Biochemist: What surface does this minibinder cover on its target, a nucleotidyltransferase domain-containing protein from the PVC group?

Structural biologist: Mainly the exposed face of a helix and the loop after it, with nonpolar side chains flanked by acidic ones. Every structure and binding verdict here comes from computation, not measurement.

Biochemist: The target sequence is: MSGARTVERRRAPQLARRYARALRAELAGQVRLITLYGSRARGDAHAGSDYDFLVVLDSPTQKERETVMATGAQLLLETDQLCTALVYSPEQWEQVQQSPLGWNILREGVEL

The starting binder is: NEISKIYKLIFKKWKESKDPKKLSELIYSILIYLFRQNKDSAKEVFEIFKEKGLASDEVIDSFEDKLEQ

Predicted complex (target, then binder):
């Protein structure tokens, strides 16, 4: 039986899926969640709109934060598209969920 | 060349963003990416960013600290 199935990630823009794959390749099992939010997730972006990401890592270190920074810079140089990220621990993400930012991400976010 | 492409992208994004913190984060992210590829190339680009006024004091302090570790 062909096991190919449509997954939720196929709704996300191709660049966002590429960003998430790159982060998971570099950070492996440290990634708890990657979510696209903002205009690119809502579908009301213009051509110059940034790609805004939430990235939740287990106990993020400075080296891991730098990995996220470098991944975004690499994609910018390859594609001319700016990928920016908010990097949180699970505890920090729980706290942010009590704020307007967290409400927007929960409401409009596209999980990757 | 590679450096010329970097300038073009920074200028384009600088025109689109009015937030100097976003610009500083972008500059630092580019320097970190280059550093991972080749430390000497990152140093060269860093000196050019300083000369052109693209690196904020925070970026300069942070990246100089990284270079000295």
């Amino acid at each position: 039986m062909s096991g190919a199935r449509t997954v939720e990630r196929r709704r996300a823009p191709q660049l966002a899926r590429r960003y998430a794959r790159a982060l998971r390749a570099e950070l492996a099992g440290q990634v708890r969640l990657i979510t696209l939010y903002g205009s690119r997730a809502r579908g009301d972006a213009h051509a110059g709109s940034d790609y805004d990401f939430l990235v939740v890592l287990d106990s993020p270190t400075q080296k891991e934060r730098e990995t996220v920074m470098a991944t975004g810079a690499q994609l910018l140089l390859e594609t001319d598209q700016l990928c920016t990220a908010l990097v949180y621990s699970p505890e920090q993400w729980e706290q942010v969920q009590q704020s307007p930012l967290g409400w927007n991400i929960l409401r409009e976010g596209v999980e990757l | 060349n590679e450096i010329s492409k970097i300038y073009k992208l920074i200028f384009k994004k600088w025109k689109e963003s009015k937030d100097p913190k976003k610009l500083s984060e972008l500059i630092y992210s580019i320097l970190i990416y280059l550093f991972r590829q080749n430390k000497d190339s990152a140093k060269e680009v860093f000196e050019i960013f300083k000369e052109k006024g693209l690196a904020s004091d925070e970026v300069i302090d942070s990246f100089e600290d990284k270079l000295e570790q």

The first candidate combines Y28L, I32N and R36V in binder helix 2. How does it fare?

Structural biologist: It is a large predicted loss, with no reliable placement on the target. Originally, binder Tyr28 rests on target Met69, Ile32 on target Glu66, and Arg36 on target Ala70 while forming a salt bridge to target Glu26. All three change together, so none can be blamed alone.

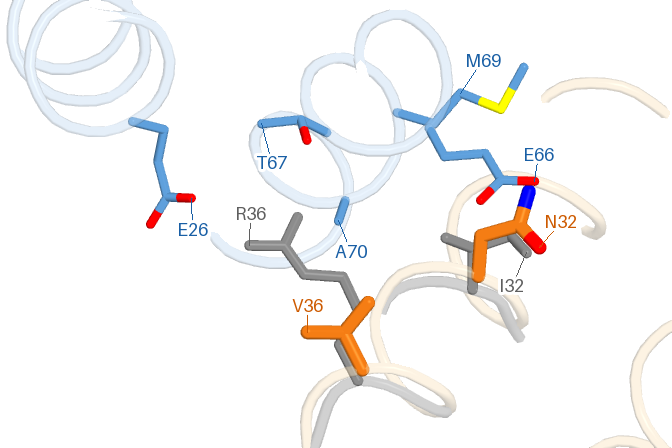
R36V and I32N, overlaid on the earlier pose near target Glu26, Glu66 and Ala70, with old side chains gray, new ones orange and target residues blue. These views use one predicted model apiece and draw its polar contacts as dashes; the text goes by what most predictions agree on, which may be fewer bonds.

Biochemist: What about Y28F with Y33N?

Structural biologist: Predicted binding is much weaker. Binder Phe28 still meets target Met69. Binder Tyr33, also in helix 2, lies across target Ala70, Ala73, Gln74 and Leu77, but the shorter Asn33 misses Leu77. Binder Asn33 and Gln37 gain hydrogen bonds to target Gln74, apparently poor compensation for the ring, though neither mutation is isolated.

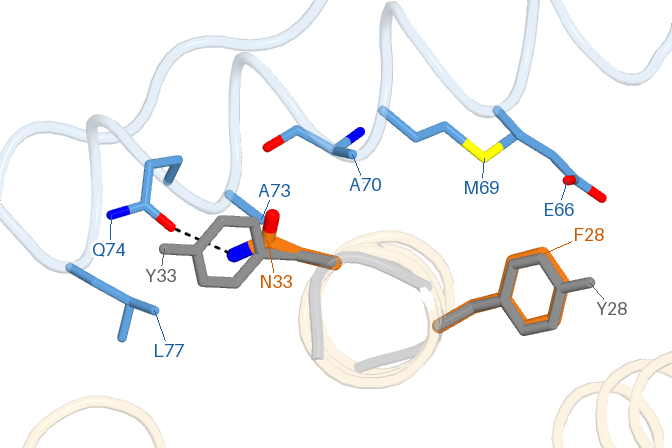
Y33N and Y28F beside target Met69, Ala70, Ala73, Gln74 and Leu77.

Biochemist: And Y33R alone?

Structural biologist: It is predicted to be very harmful, and the pose becomes uncertain. Arginine is long, but a flexible, charged chain probably cannot replace a flat ring on the target's alanines and leucine.

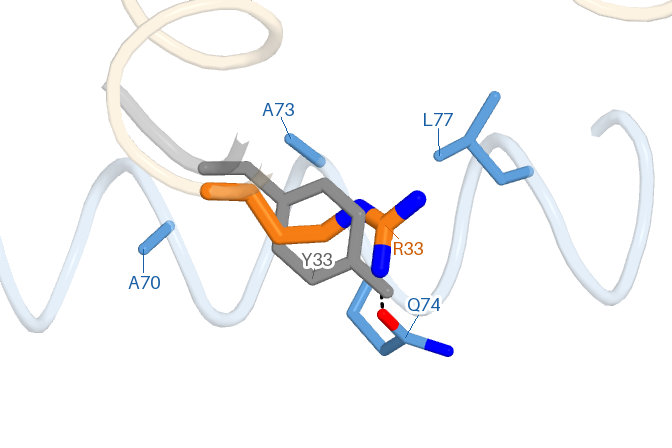
Y33R with target Ala70, Ala73, Gln74 and Leu77.

Biochemist: How do L26M and E51S do?

Structural biologist: They bring a predicted gain, and this becomes the working design. In helix 2, binder Leu26 touches target Leu76, whereas Met26 also reaches target Leu82, plausibly through its longer, flexible chain. Binder position 51, in helix 3, has no lasting target contact with either residue. An unfavorable approach of binder Glu16 to target Asp50 also disappears. The credit belongs to the pair.

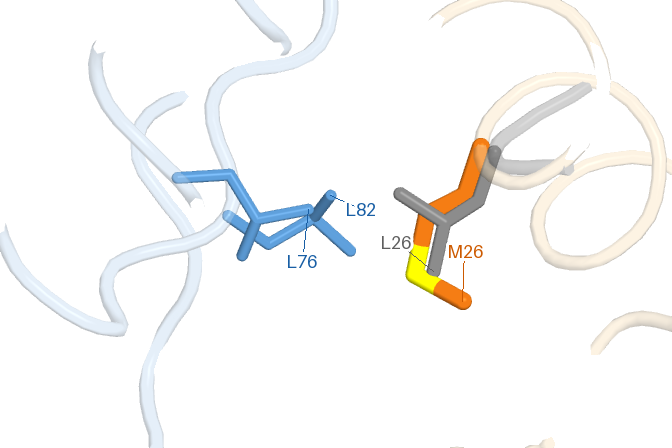
L26M with target Leu76 and Leu82.

Biochemist: What does I32R do?

Structural biologist: It is far inferior by the score, with no dependable pose. Binder Ile32 packs against target Glu66, so a positive charge might seem attractive, but the spot may need compact nonpolar packing instead.

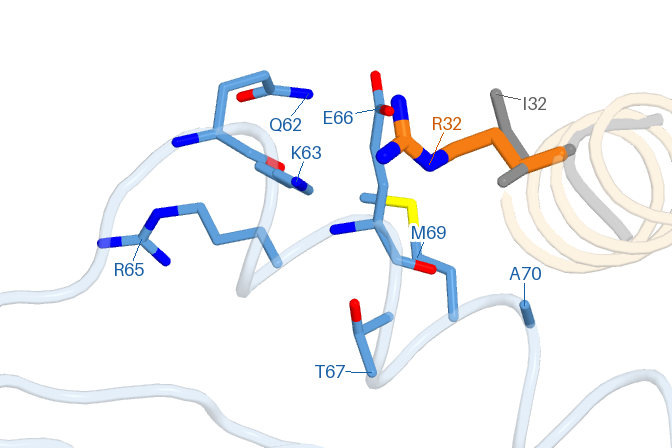
I32R overlaid on the earlier pose, near target Arg65, Glu66 and Met69.

Biochemist: And the charge reversal E2K?

Structural biologist: It is predicted to be harmless, with no real benefit, and is not kept. Neither residue at this position, early in binder helix 1, holds a target contact.

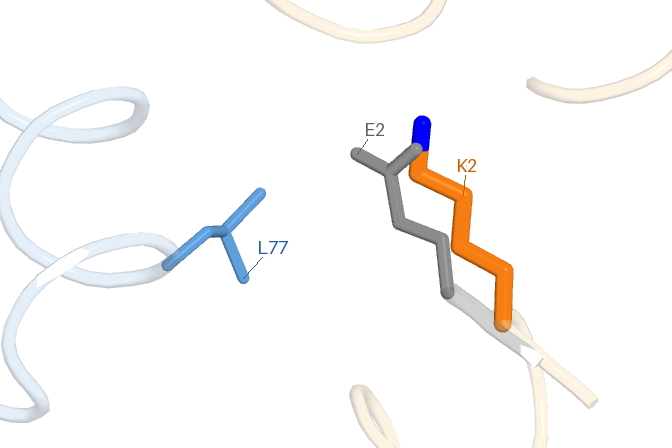
E2K with target Leu77.

Biochemist: What happens with I32N and Y33V together?

Structural biologist: Predicted binding is far weaker, and the binder has no convincing position. Ile32 turns polar where it meets target Glu66, and valine is probably too short to span Tyr33's patch on the target helix. Either could be responsible.

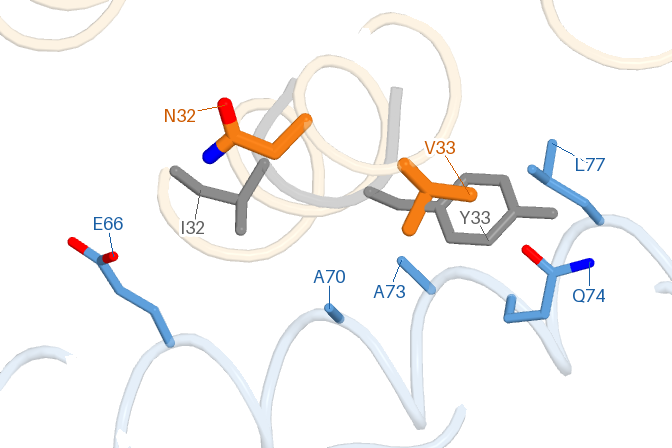
Y33V and I32N near target Glu66, Ala70, Ala73, Gln74 and Leu77.

Biochemist: How does Y33R fare now that Met26 and Ser51 are in the binder?

Structural biologist: It is again a large predicted loss, without a trustworthy pose. Those changes do not appear to make up for the ring's packing.

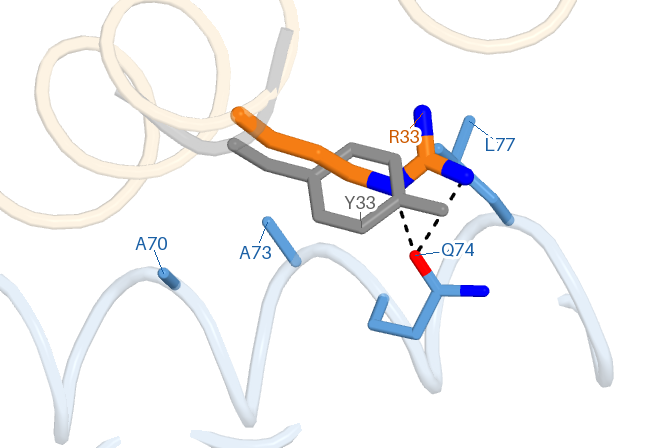
Y33R against target Ala70, Ala73, Gln74 and Leu77.

Biochemist: What about I30V, in helix 2?

Structural biologist: It is predicted to be helpful and joins the working design. Binder Ile30 packs on target Leu76, while the smaller Val30 only grazes Leu76 and Ala73. Binder Lys13 now reaches target Leu76, and binder Lys5 loses its hydrogen bond to the backbone of target Leu77. The helices may settle differently, but the contacts do not clearly explain the gain.

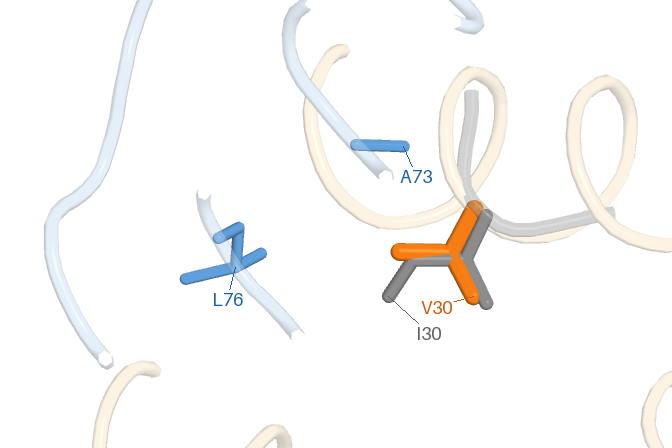
I30V with target Ala73 and Leu76.

Biochemist: And I10W combined with Y33R?

Structural biologist: The pair is far inferior by the score, and its placement is unresolved. Binder Ile10, in helix 1, only brushes target Leu76. Since Y33R is already damaging alone, this says little about tryptophan there.

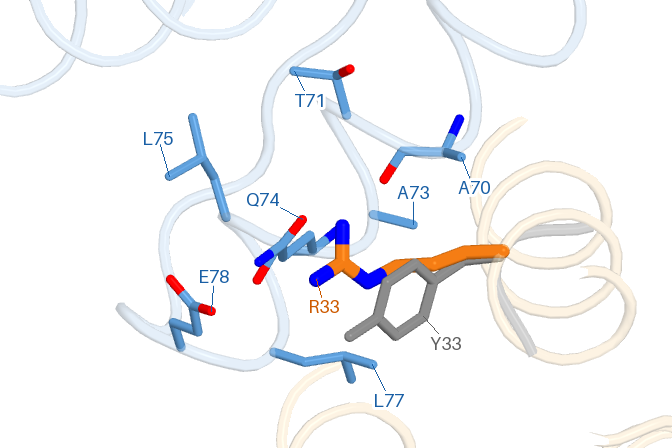
Y33R overlaid on the earlier pose, near target Ala70, Ala73, Gln74 and Leu77.

Biochemist: How about I6W, in helix 1?

Structural biologist: Predicted binding is weaker. Binder Ile6 and its replacement both pack on target Leu77, so the larger ring finds no new partner. Its bulk may fit awkwardly, though the contacts leave the cause open.

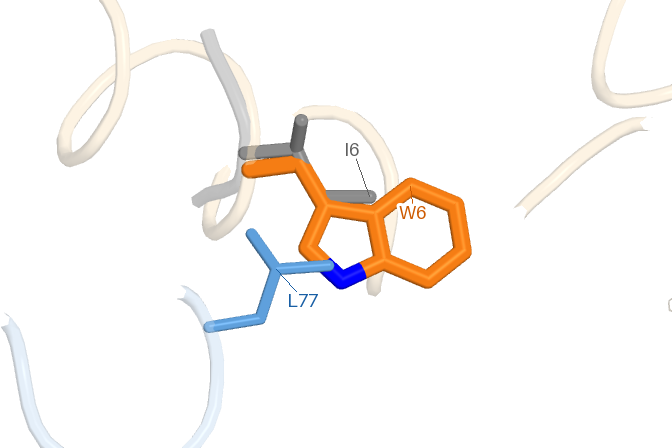
I6W with target Leu77.

Biochemist: What comes of I6V, K22Q and S29T?

Structural biologist: A large predicted loss, with no credible pose. Binder Lys22, in helix 2, forms salt bridges to target Asp50 and Asp52 and touches target Thr84; neutral glutamine cannot supply that charge. Binder Ile6, on target Leu77, also shrinks, and Ser29, on target Met69, gains a branch. Their effects cannot be separated.

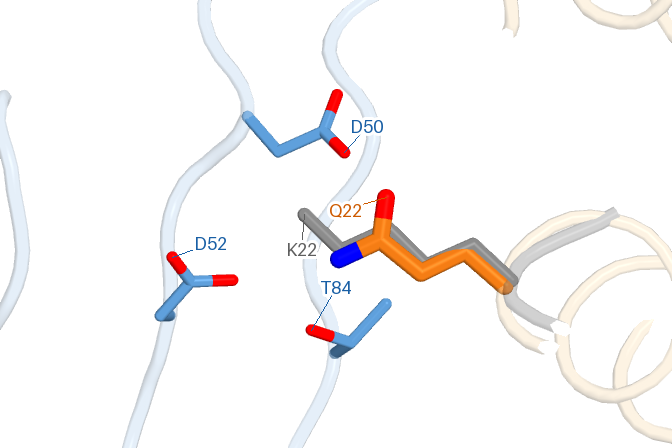
K22Q with target Asp50, Asp52 and Thr84.

Biochemist: And I6A, I32L and R36S?

Structural biologist: Together they are predicted to be very harmful. Binder Ala6 hardly reaches target Leu77, and Ser36 gives up the arginine's contacts, including the bridge to target Glu26. Binder Lys13 leaves target Leu76, and Tyr33 leaves target Ala73. Binder Leu32 adds target Met69 to its Glu66 contact, and Lys5 regains its hydrogen bond, but the losses seem to dominate.

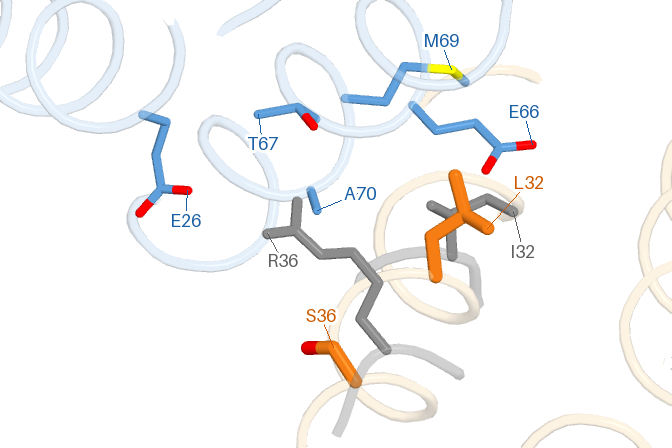
I32L and R36S near target Glu26, Glu66, Met69 and Ala70.

Biochemist: What does Y28I do alone?

Structural biologist: It is inferior by the score. Binder Tyr28 lies against target Met69, which Ile28 only skims. Aromatic rings pack well against methionine, and the shorter, branched chain probably lacks the reach.

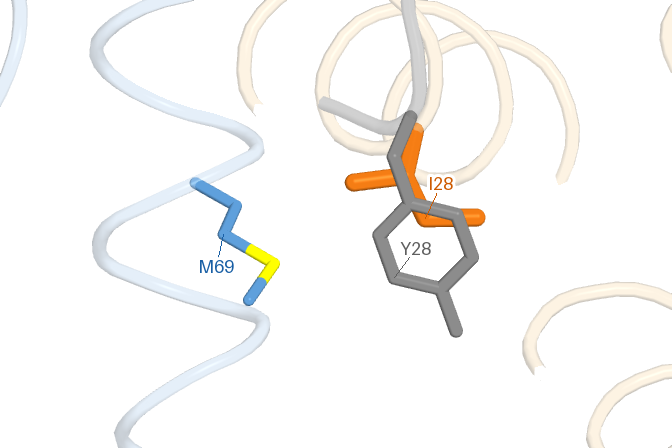
Y28I with target Met69.

Biochemist: How about Y28W, Y33S and Q69Y?

Structural biologist: Predicted binding is much weaker, and no pose is well supported. Serine removes the Tyr33 ring from the target helix, a likely contributor. But the ring facing target Met69 also grows, and binder Gln69, at the chain's end with no stable contact, changes too.

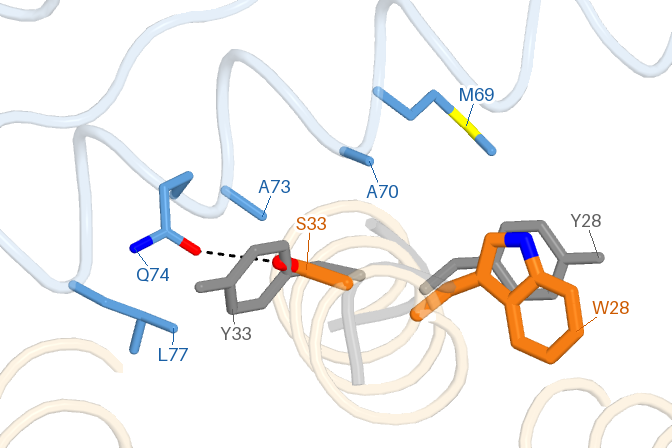
Y33S and Y28W near target Met69, Ala70, Ala73, Gln74 and Leu77.

Biochemist: What about swapping lysines for arginines, with K12R, K13R and K66R?

Structural biologist: That is a predicted gain, and all three enter the working design. In helix 1, binder Arg12 bridges to target Asp80, where Lys12 has no steady partner. Binder Arg13 keeps the lysine's packing on target Leu76 and hydrogen bond to the Asp80 backbone, adding a salt bridge to Asp80. In helix 4, binder Arg66 retains the bridge to target Glu66 and now packs against it, while binder Gln69 gains a hydrogen bond to target Gln62. Arginine's reach and broad charged tip probably suit these carboxylates, though no single swap is isolated.

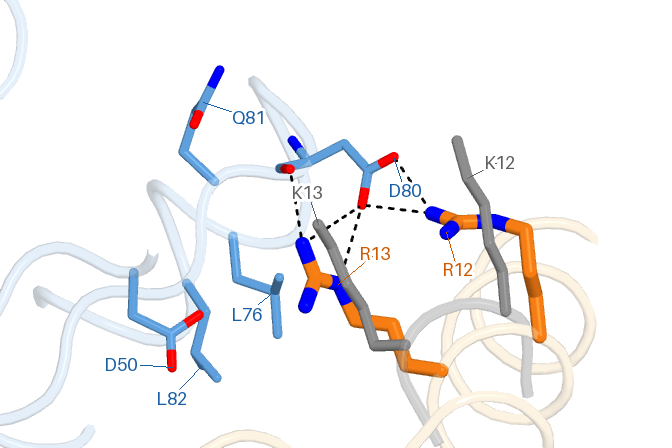
K13R and K12R near target Leu76, Asp80 and Leu82.

Biochemist: And the opposite swap, R36K?

Structural biologist: Predicted binding is essentially unchanged, and the arginine stays. Binder Lys36 keeps the packing on target Ala70 but loses the bridge to target Glu26 and a hydrogen bond to target Thr67, so those polar contacts seem dispensable.

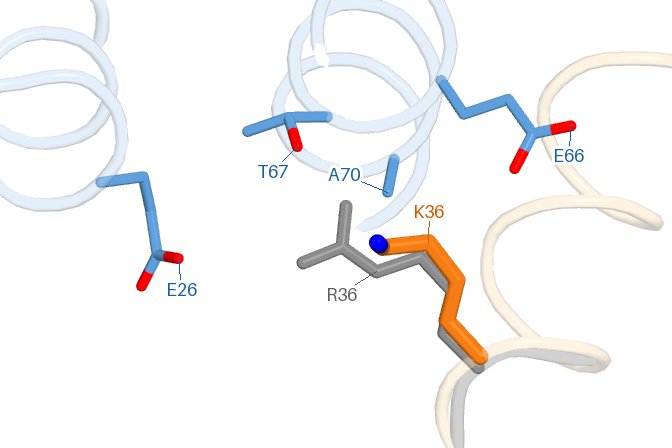
R36K with target Glu26, Thr67 and Ala70.

Biochemist: Which design is best overall?

Structural biologist: The one carrying K12R, K13R, L26M, I30V, E51S and K66R. It is far superior to the start by the score, with a confidently modelled interface.

Its sequence is: NEISKIYKLIFRRWKESKDPKKLSEMIYSVLIYLFRQNKDSAKEVFEIFKSKGLASDEVIDSFEDRLEQ

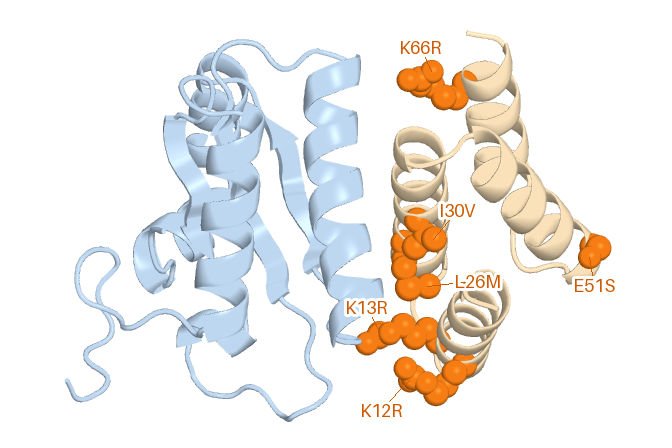
The whole final complex, with the target pale blue, the binder pale orange and side chains that differ from the start as orange spheres.

Biochemist: So what does this target want from a binder?

Structural biologist: The predictions favor shape-matched packing along its helix. On the binder, that means Tyr33 across target Ala70, Ala73, Gln74 and Leu77, a ring at 28 against target Met69, and compact nonpolar Ile32 and Ile6 against target Glu66 and Leu77. They also favor the smaller valine at 30 and, as part of a pair of mutations, Met26 reaching target Leu76 and Leu82.

Around that core they favor positive charge: binder Arg12 and Arg13 at target Asp80, Lys22 at target Asp50 and Asp52, and Arg66 at target Glu66, although that evidence comes from combined mutations. Binder position 36 accepts arginine or lysine, whose long chains reach target Ala70. The predictions argue against arginine at 32 or 33, isoleucine at 28 and tryptophan at 6, and every candidate that replaces Tyr33 is a large predicted loss.